Designing a nanobody against cytochrome b-c1 complex subunit 7

The starting design is a 115-residue nanobody that sits across helices and loops of cytochrome b-c1 complex subunit 7 from flowering plants (Mesangiospermae). All structures here are modeled, so every effect on binding is a prediction, not a measurement.

Target sequence: MSSLLKSFVDPKKNWLAALHMKTLSRRLRKYGLRYDDLYDPYYDLDVKETLNRLPTEIVDARNQRLKRAMDLSMKHEYLPENLQAMQTPFRGYLKDMLALVKKERAEREALGALPLYQRTIP

Starting nanobody: QLQLVESGGGLVQAGGSMRLSCAASRNLDGFAVGWHRQAPGKQRELVAKIFNGVTAYADSVKGRFTISRDNTKNTVYLQMNSLKVEDTAVYYCAAFDFLTGDIYWGQGTQVTVSS

A model of the two together, with the target as the first chain:
Amino acid sequence: MSSLLKSFVDPKKNWLAALHMKTLSRRLRKYGLRYDDLYDPYYDLDVKETLNRLPTEIVDARNQRLKRAMDLSMKHEYLPENLQAMQTPFRGYLKDMLALVKKERAEREALGALPLYQRTIP
Amino acid sequence: QLQLVESGGGLVQAGGSMRLSCAASRNLDGFAVGWHRQAPGKQRELVAKIFNGVTAYADSVKGRFTISRDNTKNTVYLQMNSLKVEDTAVYYCAAFDFLTGDIYWGQGTQVTVSS
């Protein structure tokens, strides 16, 4: 039973999850988006901080993809099929920096939660 | 399931200002959210859209309207300045989910600009 449940949720071993990823890939390609582009810096302050630390070239490319996707959506259009095929929707750019930002925040919060006994009074 | 509720509409004099709100029943992470309007006898048109910190506007409202988000309240705003009689319409909030392809609409709020 537990092996069957793992197979059901594992995208590499679960055809329903694999179909979902294929559908998601097709949807993102239509608008020239990457999955990482869907993270919202107004919702997630760690994402906002991550974008502030990433190289300008990466952030500018992200913003250009977002603007293009909005323009296509406004015109009720998709990218030409040859351009859709050239997209890399799952090539990420946030993961490593976002993990570092989250780790640093967690360390600060743990230090701020230290007991009163660690205050020293000469 | 995402529910959208617009508010803030009403009567305003030309040259005036008004702010519309679109409250969502859940967070809008990953949604492209837009304001549309439909004037009497005309087709519905996109006015402004926001997607993950990037905004776009119809030419007719650039420089006058500003779209913004407050994710702590799951709310998208449309600040409308220097209003014109031509801006009179029912304004609709819409959210598009790029992950599922679903689109969700509010019921609309009336904005009337008088001269």
């Amino acid at each position: 039973m537990s092996s069957l449940l793992k197979s059901f949720v594992d995208p590499k071993k679960n055809w329903l999850a694999a179909l979902h990823m294929k559908t998601l890939s097709r949807r993102l390609r239509k608008y020239g988006l990457r999955y990482d582009d869907l993270y919202d810096p107004y919702y997630d302050l760690d994402v906002k901080e991550t974008l502030n630390r990433l190289p300008t070239e990466i952030v500018d490319a992200r913003n250009q993809r977002l603007k293009r996707a909005m323009d296509l959506s406004m015109k009720h259009e998709y990218l030409p099929e040859n351009l859709q095929a050239m997209q890399t929707p799952f090539r990420g750019y946030l993961k490593d920096m976002l993990a570092l930002v989250k780790k640093e925040r967690a360390e600060r919060e743990a230090l701020g939660a230290l007991p009163l006994y660690q205050r020293t009074i000469p | 399931q995402l529910q959208l509720v617009e508010s803030g509409g009403g009567l305003v004099q030309a040259g005036g200002s008004m702010r519309l709100s679109c409250a969502a029943s859940r967070n809008l992470d990953g949604f492209a959210v837009g304001w549309h309007r439909q004037a009497p006898g005309k087709q519905r048109e996109l006015v402004a859209k926001i997607f993950n910190g990037v905004t776009a506007y119809a030419d007719s409202v650039k420089g006058r309207f500003t779209i913004s988000r407050d994710n702590t309240k799951n709310t998208v705003y449309l600040q409308m300045n220097s209003l014109k009689v031509e801006d009179t319409a029912v304004y609709y909030c819409a959210a598009f989910d790029f992950l599922t392809g679903d689109i969700y609409w509010g019921q609309g709020t009336q904005v009337t600009v008088s001269s």

Numbering is sequential along each chain and follows no antibody scheme. In the binder's CDR2, F51 and V54 rest against target L66 and M70, while N52 hydrogen-bonds to the backbone of target D37, L38 and Y39. CDR3 brings F96, F98 and L99 to the patch around target L24, Y31 and L33. CDR1 lies by target D40 and Y43, and framework R69 forms a salt bridge with that same D40. Each variant is compared with the parent sequence, meaning the best design so far.

Problem 1. Binder N52 in CDR2 hydrogen-bonds to the backbone of target D37, L38 and Y39, and also contacts D40 and R62. What does N52W do?

Solution. The variant ranks far worse and is dropped. It has no reliably predicted pose, so its contacts are unknown. Tryptophan is probably too bulky for a site so close to the target backbone.

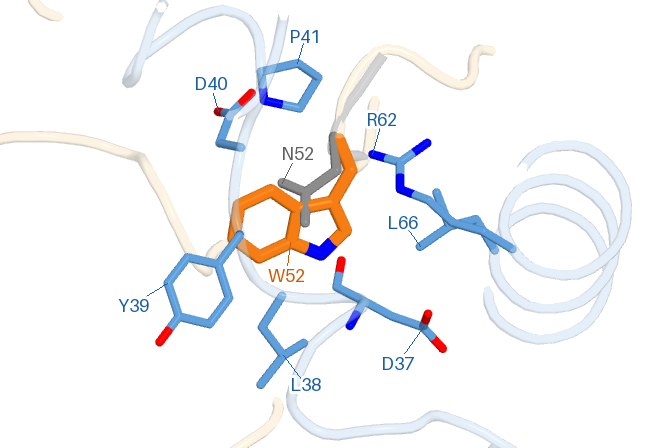
N52W laid onto the parent's pose near target D37, L38 and Y39, with the old side chain gray, the new one orange and target residues blue. Dashes in these pictures mark polar contacts in a single prediction; the discussion ignores those that don't recur across predictions.

Problem 2. Binder A56 in CDR2 touches target M70. How does A56D fare?

Solution. It ranks far better and becomes the parent sequence. D56 only grazes target K67. Elsewhere, binder I103 gains contact with target H76, and binder K49 loses its hydrogen bond to S73. A negative charge near K67 may help, though these contacts hardly explain so large a gain.

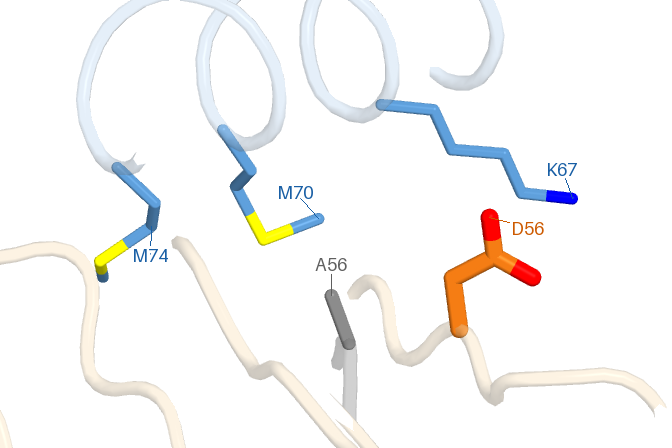
A56D beside target K67, M70 and M74.

Problem 3. Binder F51 in CDR2 meets target L33, L66 and M70, while F96 in CDR3 meets target Y31 and S73. What follows from F51L/F96L?

Solution. The pair ranks far lower, with no dependable pose. Leucine keeps the hydrophobic character but probably cannot fill the space of a broad, flat ring. Either mutation, or both, could be responsible.

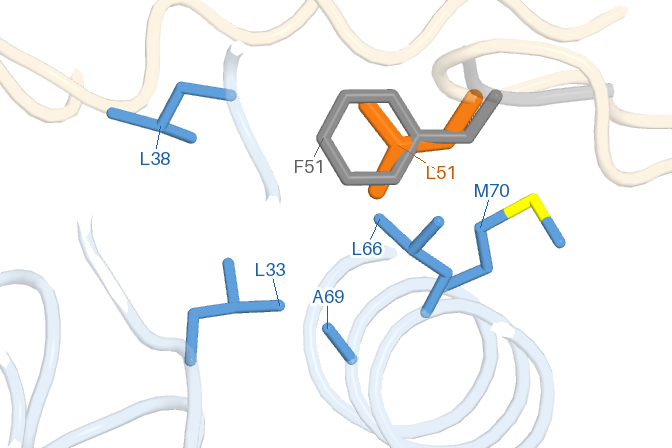
F51L among target L33, L66 and M70.

Problem 4. In the parent sequence, binder N52 hydrogen-bonds to the backbone of target D37 and contacts D40 and R62. Where does N52M place?

Solution. It ranks worse. M52 lies against target L38, D40 and L66, and its backbone still bonds to R62, but the D37 bond is gone. A longer, nonpolar side chain seems poorly suited to this snug, polar spot.

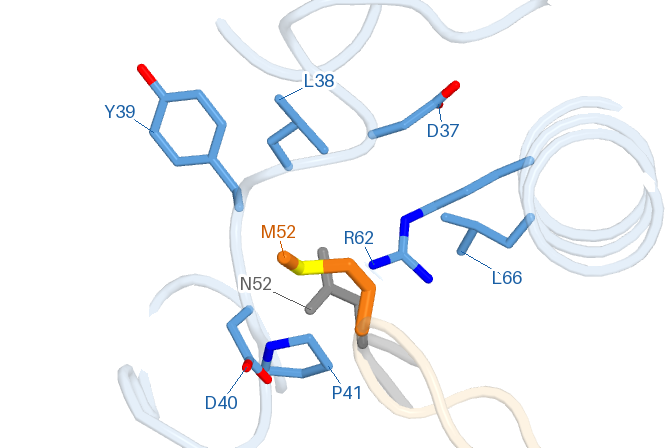
N52M near target D37, L38, D40 and L66.

Problem 5. The backbone of binder L28 in CDR1 hydrogen-bonds to target Y43, and binder D56 brushes K67. What is the effect of L28W/D56K?

Solution. This variant ranks lower. K56 forms a salt bridge with target D71 and touches M74, while W28 has no lasting target contact. The cost could come from losing the Y43 bond or from placing a positive charge near K67. A new salt bridge does not guarantee a better design.

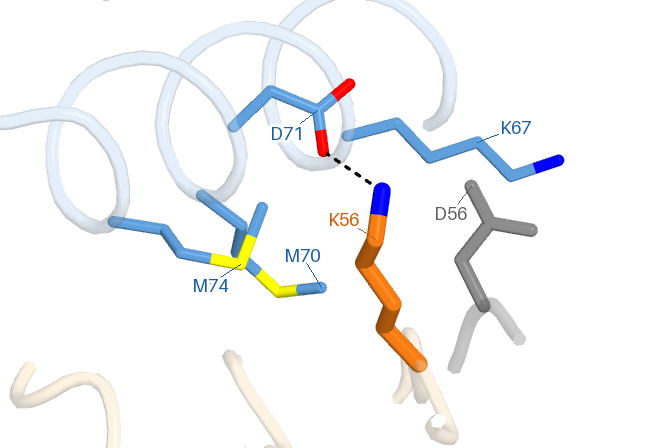
D56K with target K67, D71 and M74.

Problem 6. Binder D29 in CDR1 touches target Y43 and sits near the like charge of D40. Binder F96 contacts target Y31 and S73. How does D29R/F96Y compare?

Solution. It ranks worse than the parent sequence. R29 touches target M1 and Y43 without pairing with D40, and Y96 contacts target S73 and M74 but not Y31. Losing that aromatic contact may outweigh any relief of repulsion, although the two mutations are not separated.

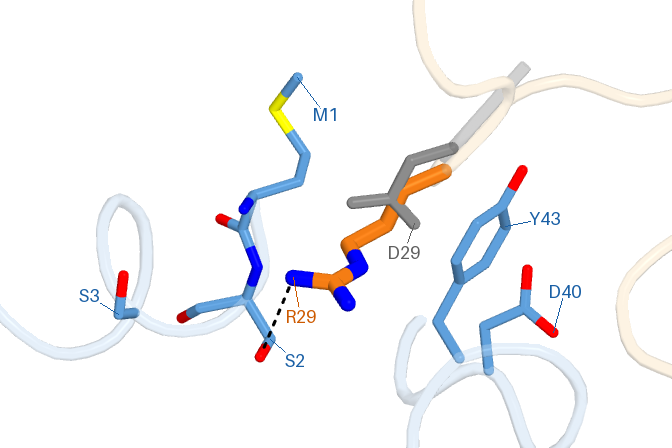
D29R near target M1, D40 and Y43.

Problem 7. Binder G101 in CDR3 makes only glancing contact with target R27. What happens with G101Y?

Solution. The tyrosine variant ranks lower, even though its ring lies against target R27 and Y31. The contacts do not explain this. Perhaps glycine allows a loop shape that tyrosine strains.

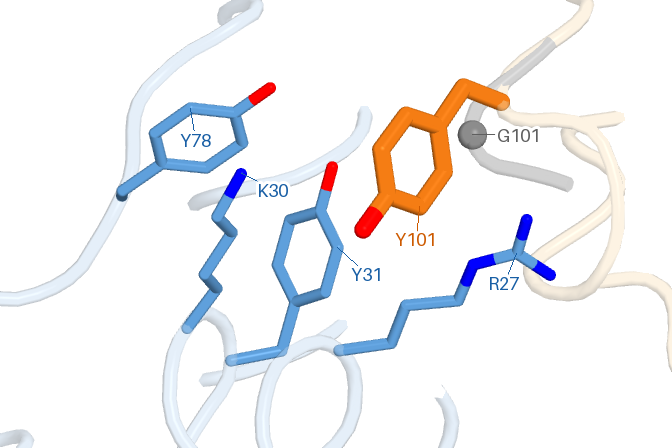
G101Y beside target R27 and Y31.

Problem 8. Binder D29 still sits against target Y43 and close to the acidic D40. How does D29Y fare?

Solution. It ranks better, and Y29 joins D56 in the parent sequence. The tyrosine rests against both D40 and Y43. The likely benefit is that a neutral ring removes the repulsion between two acids while adding contact surface.

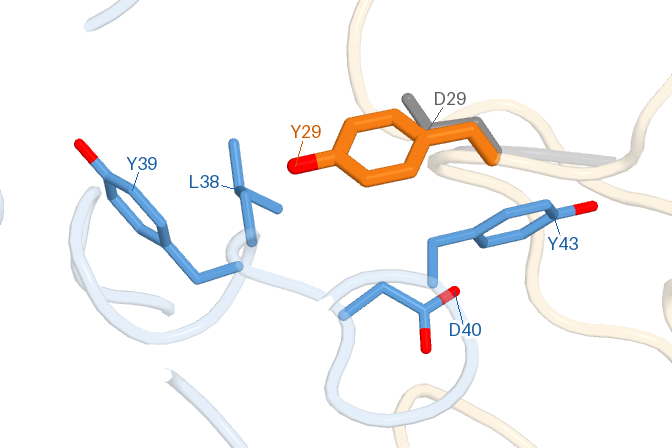
D29Y next to target D40 and Y43.

Problem 9. Binder L28 bonds to target Y43 through its backbone, and K49 in CDR2 lies along target M70 and D71. What does L28E/K49I do?

Solution. The combination ranks worse. E28 keeps the backbone bond, but I49 reaches only M70, and contacts with target K67, M74 and H76 disappear elsewhere. Removing a positive charge near D71 may hurt, as may adding an acid to the loop facing D40.

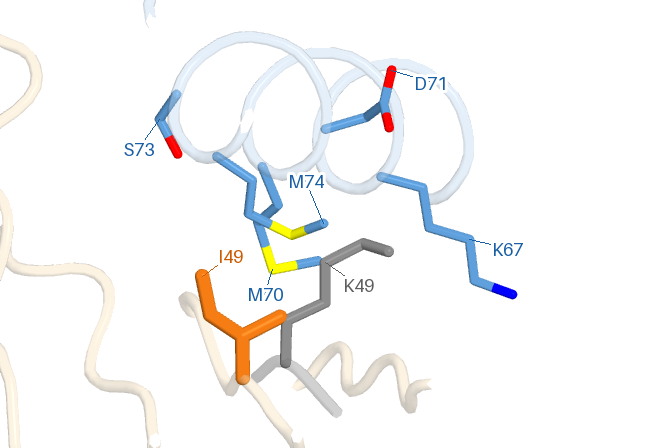
K49I near target M70, D71 and M74.

Problem 10. Binder F98 in CDR3 nestles among target Y31, L33, A69 and S73. Where does F98M rank?

Solution. It ranks about the same, so F98 stays. Methionine loses L33 but still reaches Y31, A69 and S73, suggesting that a flexible hydrophobic side chain can do much of the ring's work.

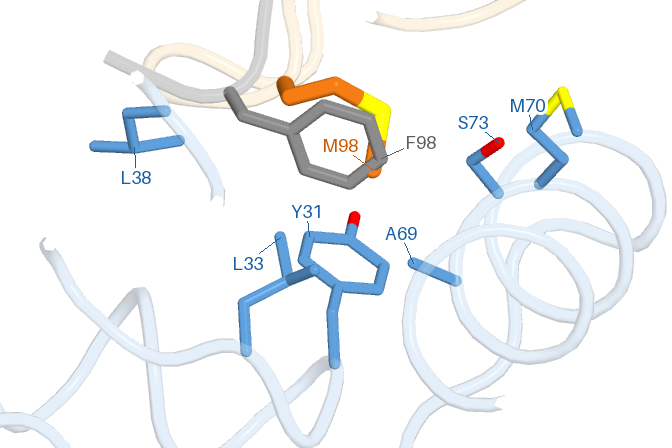
F98M among target Y31, L33, A69 and S73.

Problem 11. Binder G34 in CDR1 scarcely reaches target M74. What comes of G34F?

Solution. The variant ranks roughly level and is not kept. F34 contacts target M70 and M74, but binder K49 loses D71 and binder I103 loses H76. The gains and losses may cancel.

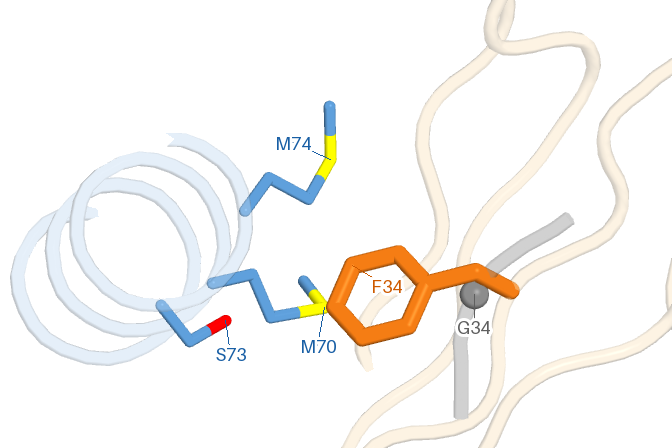
G34F beside target M70, S73 and M74.

Problem 12. Binder F31 in CDR1 has no consistent target contact, while I103 in CDR3 leans on target H76. How does F31V/I103S compare?

Solution. It ranks higher, and both mutations enter the parent sequence. V31 also lacks a consistent contact, and S103 only skims H76. Binder Y29 now reaches target M1 and binder N52 reaches L66, while binder F51 loses L33. Smaller side chains may let the loops settle differently, but the contacts give no clear cause and neither mutation can be credited alone.

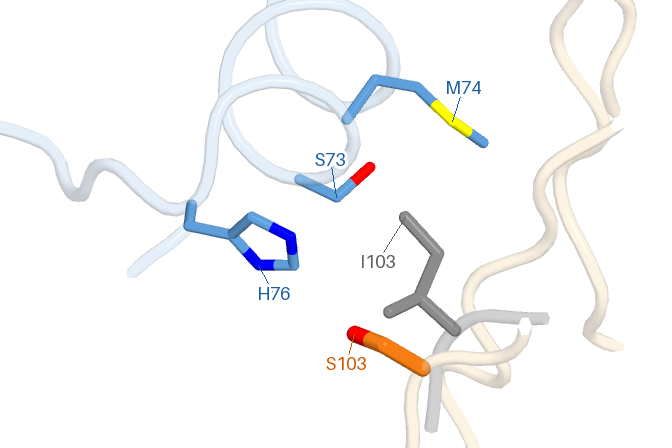
I103S near target S73, M74 and H76.

Problem 13. Binder L28 engages target Y43 through a backbone hydrogen bond. What is the effect of L28F?

Solution. The ranking is essentially unchanged, and L28 remains. F28 keeps the bond and adds side-chain contact with Y43, while binder Y29 loses target M1. The ring appears to offer no net advantage.

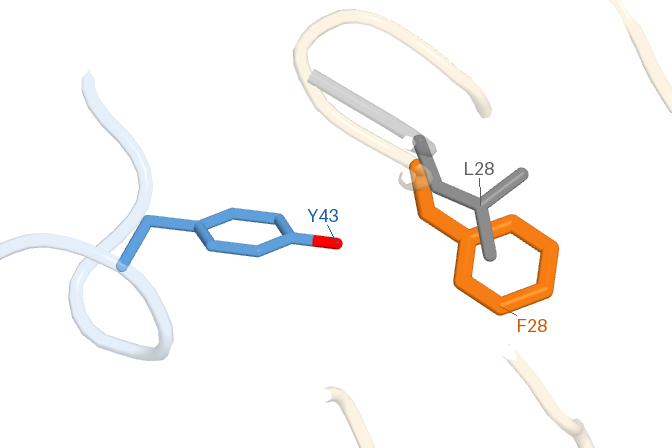
L28F beside target Y43.

Problem 14. The backbone of binder T100 in CDR3 hydrogen-bonds to target R27. What happens with T100Q?

Solution. It ranks about even and is not carried forward. Q100 makes the same bond, probably because a backbone interaction depends little on which polar side chain is attached.

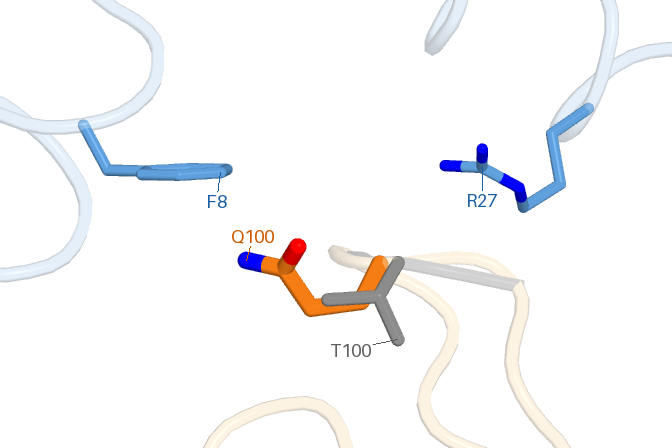
T100Q with target F8 and R27.

Problem 15. Binder N52 now hydrogen-bonds to target D37, L38 and R62 and touches D40 and L66. Binder S103 skims target H76. How does N52V/S103F fare?

Solution. The pair ranks about the same, leaving the parent sequence unchanged. V52 keeps D40 and L66 but loses the hydrogen bonds, while F103 contacts target M74 and H76. Compact valine may fit where methionine and tryptophan do not, or F103 may offset a loss at position 52.

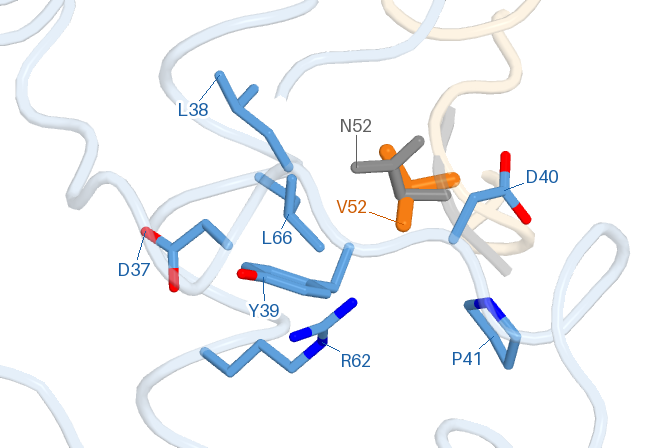
N52V near target D37, L38, D40 and L66.

Problem 16. Binder A32 in CDR1 lightly touches target M70 and M74. What does A32Y do?

Solution. This mutation ranks worse. Y32 contacts M70, but binder K49 loses target D71, binder F98 loses its backbone bond to R27, and binder D56 ends up near the like charge of D71. The larger residue probably nudges the interface out of position.

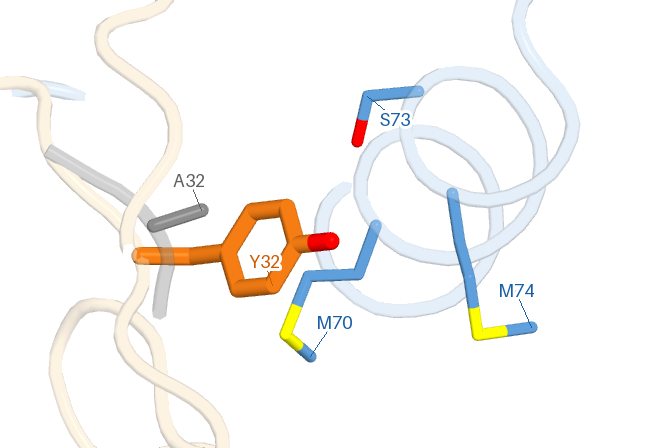
A32Y beside target M70, S73 and M74.

Problem 17. Binder Y29 contacts target M1, D40 and Y43. Binder F98 contacts target Y31, L33, A69 and S73, and its backbone bonds to R27. Where does Y29K/F98H place?

Solution. It ranks lower. K29 retains only Y43 and forms no salt bridge with D40. H98 gains a hydrogen bond to S73 but loses A69 and R27. Reduced contact at position 29 and greater polarity at position 98 are both plausible causes.

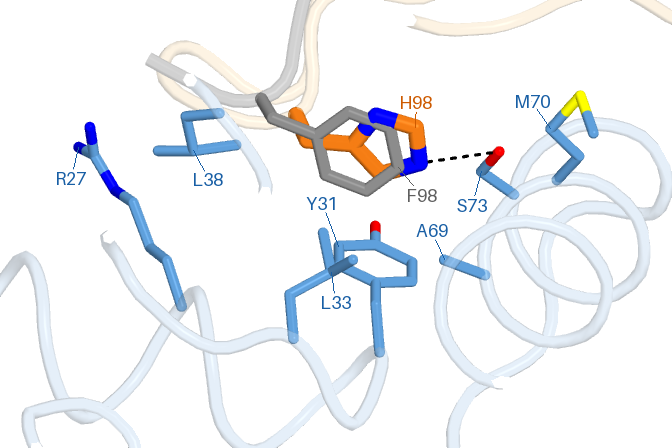
F98H among target R27, Y31, L33, A69 and S73.

The best design overall carries D29Y/F31V/A56D/I103S. It ranks far better than the start, and its interface is confidently predicted.

Final nanobody: QLQLVESGGGLVQAGGSMRLSCAASRNLYGVAVGWHRQAPGKQRELVAKIFNGVTDYADSVKGRFTISRDNTKNTVYLQMNSLKVEDTAVYYCAAFDFLTGDSYWGQGTQVTVSS

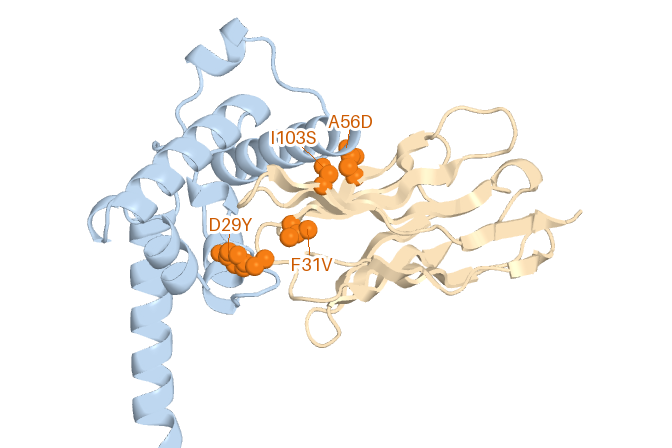
The final complex, with the target pale blue, the binder pale orange and side chains that differ from the start as orange spheres.

For this target, the predictions favor a hydrophobic center, with binder F51 and V54 against target L66 and M70, and binder F96 and F98 around target Y31. Keeping phenylalanine at both 51 and 96 is preferred, while position 98 also accepts methionine. Position 52 suits a compact residue, with asparagine supplying hydrogen bonds to the target backbone.

Around that center, the clearest predicted gains come from aspartate at 56, near target K67, and tyrosine at 29, against target D40 and Y43. The best design also keeps binder K49 beside target D71, the salt bridge from binder R69 to target D40, and backbone bonds from CDR3 to target R27. Smaller residues at 31 and 103 are favored as a pair.

The predictions argue against large side chains at 32, 52 and 101, and against aspartate at 29. Positive charges at 29 and 56 also look unpromising, though they appear only alongside other mutations. Added bulk earns no automatic advantage, even when it touches more of the target.